# Shaping a minibinder against a bacterial SET domain-containing protein

The target was a SET domain-containing protein from bacteria.

Target sequence: MISNESDARFYVAKSTIKGAGKGLFAKIAIAKGDKLEVLGVLVPAKSLADRCTTYADAYKFRIGKYLLIPTGLGGIANHCDTPNAKKIIKGSRVYLSALRDINKGEEVLYIYGAYAQKRFLKG

Starting binder: SEEARLYIATMKLALKIVNKAKPEQEAFLEKVIGRVEFVVDEPEDPKSEEVLKIIKERIDKVKDPELKANLQELLKLLKQYYAVVNQ

All structures and outcomes here are computed predictions, and none has been tested experimentally.

## The binder's first and second helices

The first mutant combined A14I, L29T and D41E, which rendered the binder far less potent in the prediction. Binder A14 and L29 had only grazed the target, but D41 had formed a salt bridge with target K87, rested against target I89 and shared a backbone hydrogen bond with it. The mutant had no reliable binding pose, and no single edit could be blamed. The starting design remained the incumbent, the best so far and the base for further edits.

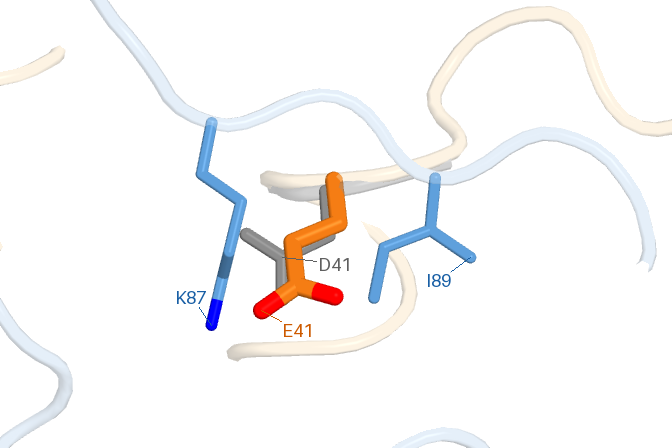
D41E overlaid on the incumbent's pose, with the old side chain in gray, the new one in orange and target K87 and I89 in blue. Each close-up shows one of several predicted models, with close polar atoms joined by dashes; only those that persist from model to model count as bonds in the text.

After K12A, predicted affinity was far lower. On the binder's first helix, K12 had lain against target D81 and donated a hydrogen bond to its backbone. Alanine has neither the reach nor the amino group for this, which may explain why the mutant could not be placed with confidence.

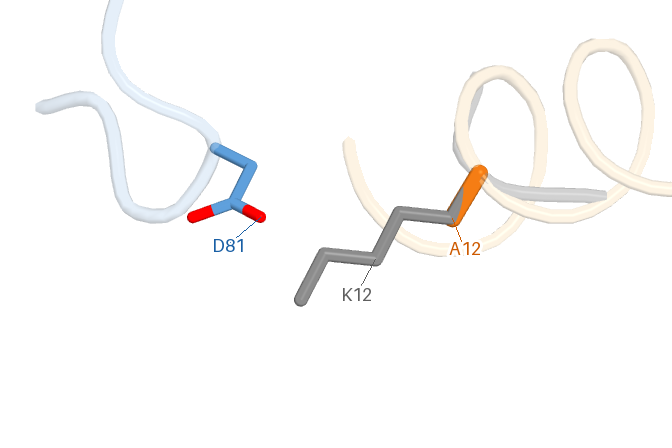
K12A overlaid on the incumbent's pose, beside target D81.

The L29N mutant's affinity was estimated to be far below the incumbent's. L29, on the binder's second helix, had only brushed target Y115, so its contacts hardly explain why the pose became uncertain. A polar asparagine may have disturbed the binder's own packing.

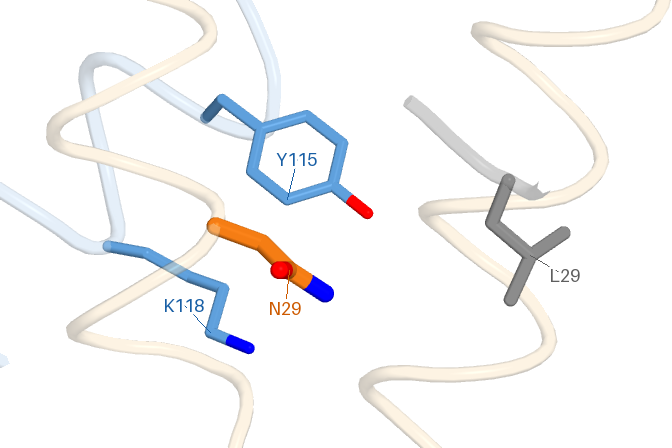
L29N overlaid on the incumbent's pose, near target Y115 and K118.

Against the target, the mutant with E26Y and E37H was predicted to perform far worse than the incumbent. Binder E26 had made a hydrogen bond to target Y115 and a salt bridge to target K118. Further along the second helix, E37 had sat against target G113 and hydrogen-bonded to the backbone of target A114. Carboxylates suit both a lysine and a backbone NH, so either loss could have left the mutant without a dependable pose.

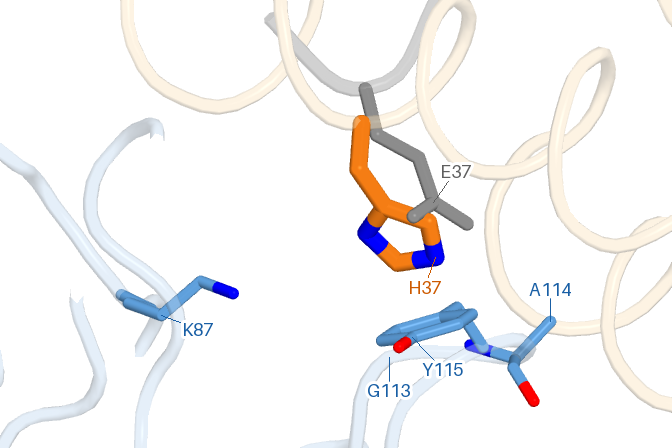
E37H with target K87, G113, A114 and Y115.

## The first helix and the loop after the second

Basically, A4E pushed predicted binding upward. Alanine at this first-helix position had only skimmed target L99, whereas glutamate reached target R100 and formed a salt bridge. The added charge pairing probably accounted for the gain, and this mutant became the incumbent.

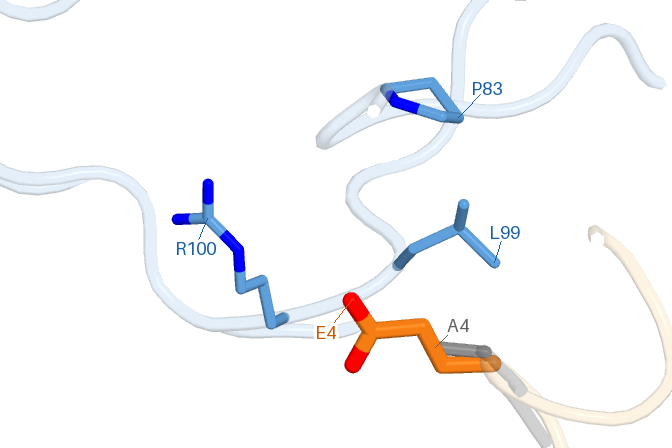
A4E with target P83, L99 and R100.

Together, L15V and E30D rendered the modelled binder less potent. Binder V15 still met target A114 and Q117, D30 still lay against target Y115, and E4 gained a contact with target L99. The contacts therefore gave no clear reason for the decline, although valine and aspartate both favor helices less than the residues they replaced.

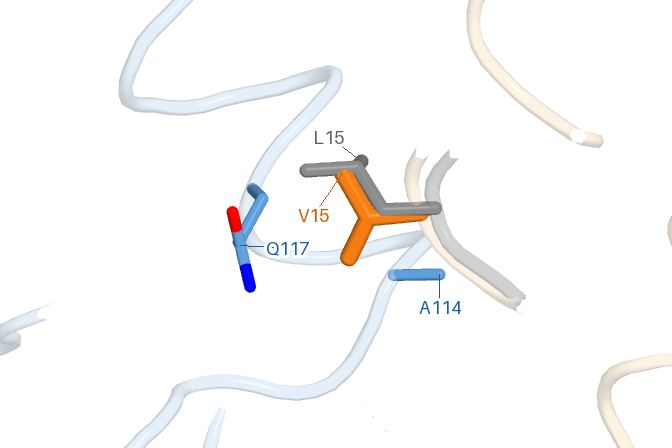
L15V beside target A114 and Q117.

After E42R, computed affinity was about the same. In the loop after the binder's second helix, arginine leaned on target I89 just as glutamate had, suggesting that charge mattered little here. The incumbent stayed, with A4E as its only edit.

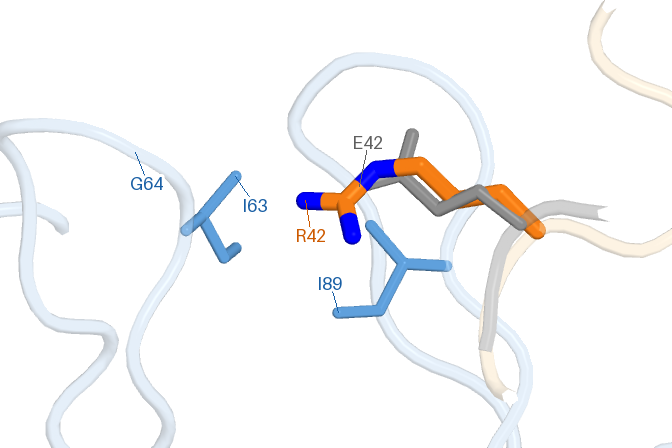
E42R with target I63, G64 and I89.

The M11S mutant's affinity was estimated to be lower than the incumbent's. Midway along the first helix, serine kept methionine's contact with target I111, but neighboring binder K12 stopped resting against target D81. A small polar side chain probably covered the hydrophobic isoleucine less well.

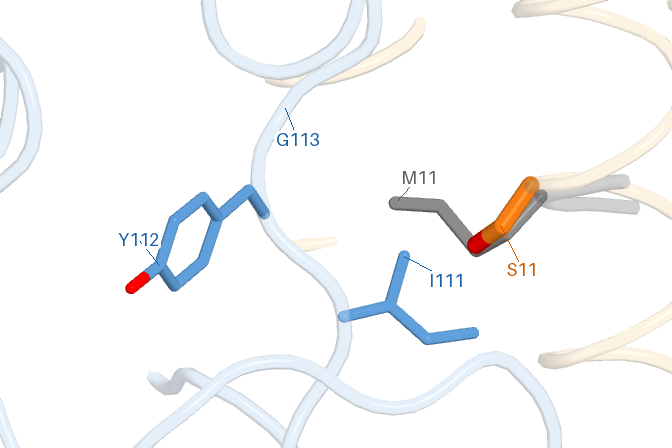
M11S with target I111, Y112 and G113.

## Around the target's K86–I89 strand

The D41N mutant was predicted to perform far worse against the target, and its placement was uncertain. Asparagine is close to aspartate in shape but has no charge, so it cannot keep the salt bridge to target K87. That pairing probably helped hold the end of the binder's second helix against the backbone of target I89. Charge may not be the whole story, since the earlier mutant containing D41E also fared badly, though it carried other edits.

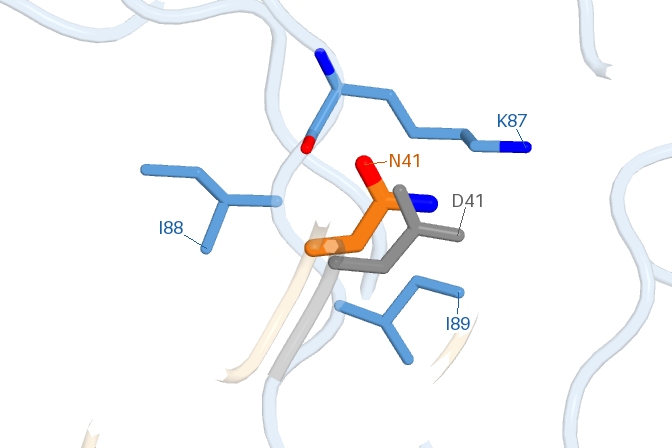
D41N with target K87, I88 and I89.

In short, E3R, L29F and Y81L pushed expected binding sharply downward. Binder E3 had formed a salt bridge with target K86, and Y81, on the binder's fourth helix, had hydrogen-bonded to the same lysine. Arginine would bring a like charge to that spot, leucine has no hydroxyl, and phenylalanine adds bulk at position 29. No trustworthy pose emerged, and these effects could not be separated.

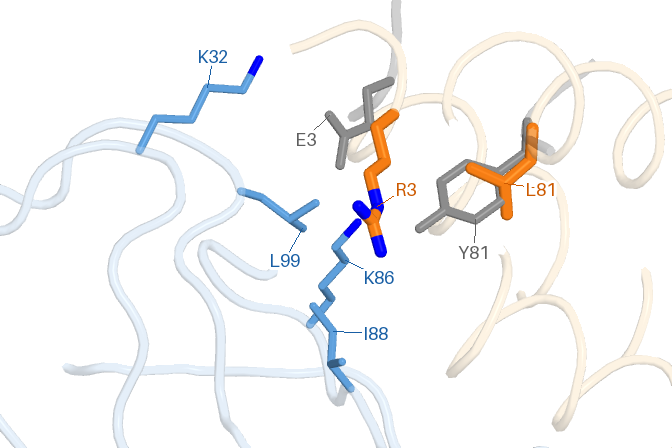
E3R and Y81L overlaid on the incumbent's pose, with target K32, K86, I88 and L99.

E37M and E44Q rendered the binder far less potent in the prediction, with no settled pose. Methionine is a poor substitute for a carboxylate in accepting a hydrogen bond from the backbone of target A114. Glutamine, meanwhile, could not keep the salt bridge from the binder's loop residue E44 to target K90. Either change may have contributed.

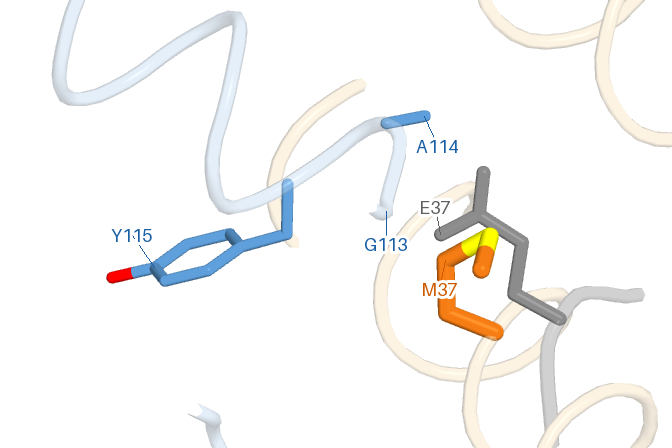
E37M with target G113, A114 and Y115.

After K12F, N19A and E37R, predicted affinity was far lower, and the binder again lacked a convincing placement. Binder N19 had only grazed target K118, but K12 and E37 had hydrogen-bonded to the target backbone at D81 and A114, respectively. Phenylalanine cannot donate like lysine, and arginine cannot accept like glutamate. Given the K12A result, losing the lysine alone might have been enough.

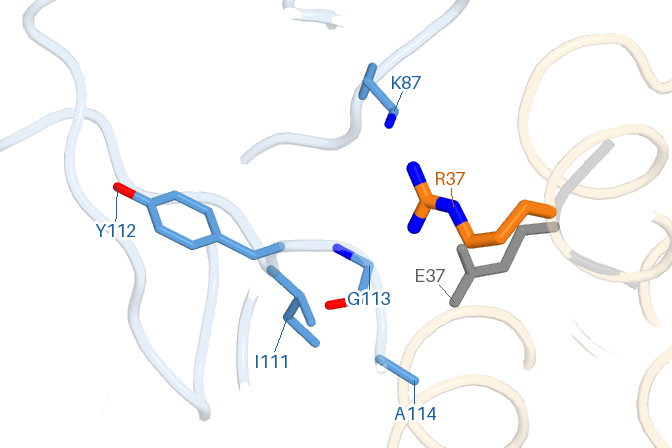
E37R overlaid on the incumbent's pose, with target K87 and I111 through A114.

The Y7W mutant's affinity was estimated to fall far short of the incumbent's. On the binder's first helix, Y7 had nestled against target K86 and L99. Tryptophan is also aromatic, but it is bulkier and lacks the hydroxyl. It may not have fitted, though the pose was too uncertain to tell.

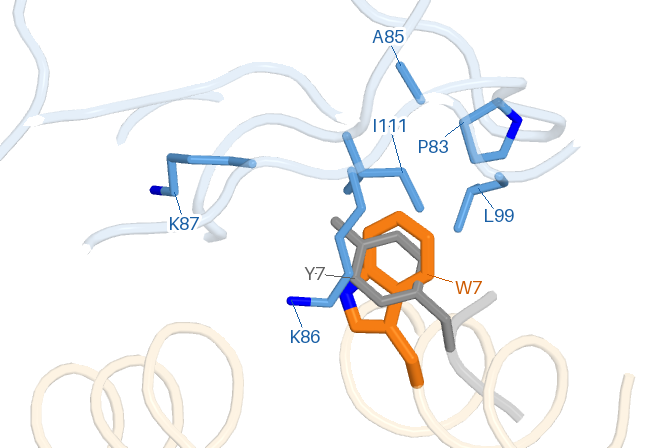
Y7W with target P83, A85, K86, K87, L99 and I111.

## The binder's N-terminus and the interface rim

Against the target, the E3Q mutant was expected to perform worse than the incumbent. Near the start of the first helix, glutamine still reached target K86, but a hydrogen bond replaced the salt bridge. With side-chain size nearly unchanged, the missing charge was the likely cost.

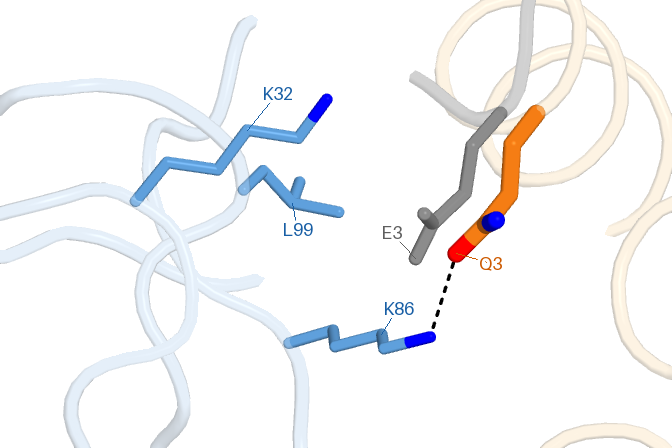
E3Q with target K32, K86 and L99.

Put simply, E3T pushed modelled binding downward. The short, neutral threonine lost the salt bridge to target K86 and found no lasting partner on the target. Like E3Q, it pointed to a preference for negative charge at this position.

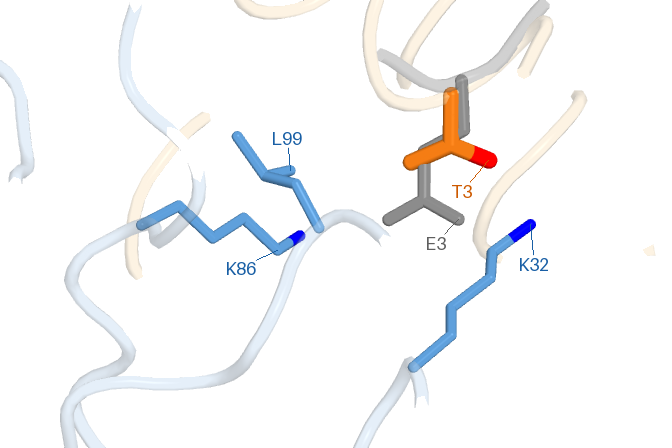
E3T with target K32, K86 and L99.

L15A, N19E and E42R together rendered the binder more potent in the prediction. Binder A15 kept its contact with target A114 but let go of Q117, while position 19 went from brushing target K118 to brushing target K122. Binder R42 stayed against target I89, and binder I8 gained a contact with target I111. Alanine favors helices, unlike the valine tried earlier, and glutamate may suit the nearby lysines. E42R alone had made little difference, but no edit could be given the credit. All three joined A4E in the new incumbent.

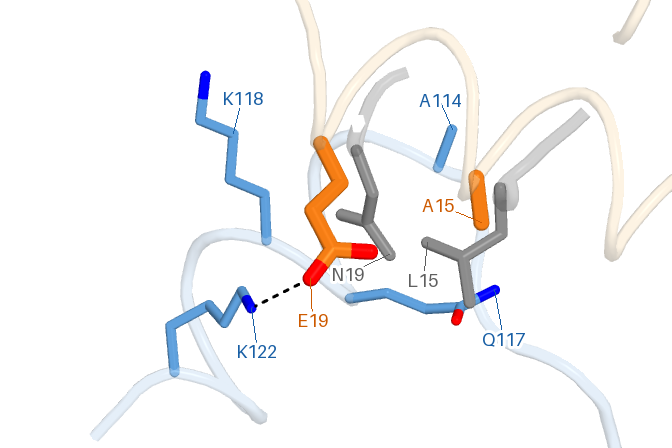
L15A and N19E with target A114, Q117, K118 and K122.

After S1D and E50A, computed affinity was higher. Serine at the binder's N-terminus had had no stable partner, whereas aspartate formed a salt bridge with target K32. Position 50, on the third helix, made no persistent target contact before or after, and binder I8 lost its contact with target I111. The new salt bridge is a plausible explanation, but neither edit was tried alone. Both were kept.

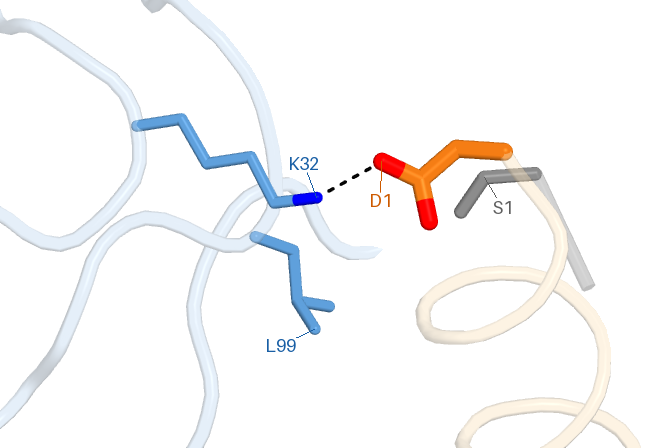
S1D with target K32 and L99.

## The interface as a whole

The best design carried S1D, A4E, L15A, N19E, E42R and E50A, and was predicted to bind far better than the starting binder, with a confidently modelled interface.

Final binder: DEEERLYIATMKLAAKIVEKAKPEQEAFLEKVIGRVEFVVDRPEDPKSEAVLKIIKERIDKVKDPELKANLQELLKLLKQYYAVVNQ

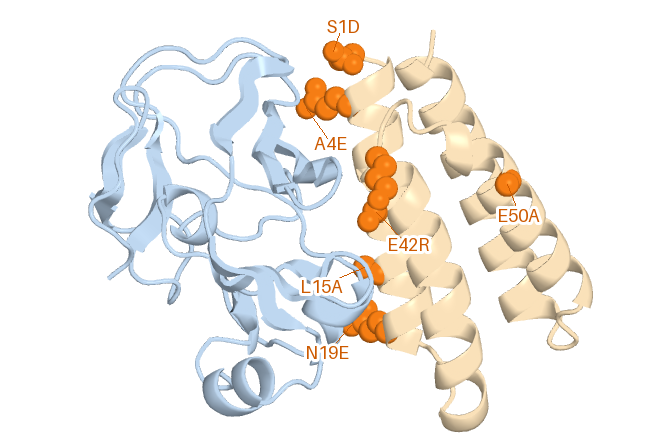
The final complex, with the target in pale blue, the binder in pale orange and the side chains that differ from the start as orange spheres.

The predictions favor acidic side chains facing this target's lysines and arginine. The clearest cases were binder D41 opposite target K87 and binder E3 opposite target K86, where even the matching amides lowered predicted binding. In the final design, binder D1 and E3 both paired with target K32. Glutamate was also favored at binder position 4 and lysine at position 12, although their contacts with target R100 and D81 were not among the final model's steady ones.

Between the charges, the predictions favor well-fitted aromatic and hydrophobic residues: binder Y7 against target K86 and L99, and binder M11 against target I111. Binder I8 covered target P83, and binder V18 and I33 met target Y115, but these positions were never varied. The hydrogen-bonding binder residues E26, E37 and Y81 also look worth keeping, though they were only changed alongside other edits.

The changes to avoid, on these predictions, are neutralizing binder positions 3 or 41, trimming K12 to alanine, enlarging Y7 to tryptophan, and putting small polar residues in place of M11 or L29. The room for change lay mostly at the rim, around binder positions 1, 4, 15, 19 and 42, with the central contacts left intact.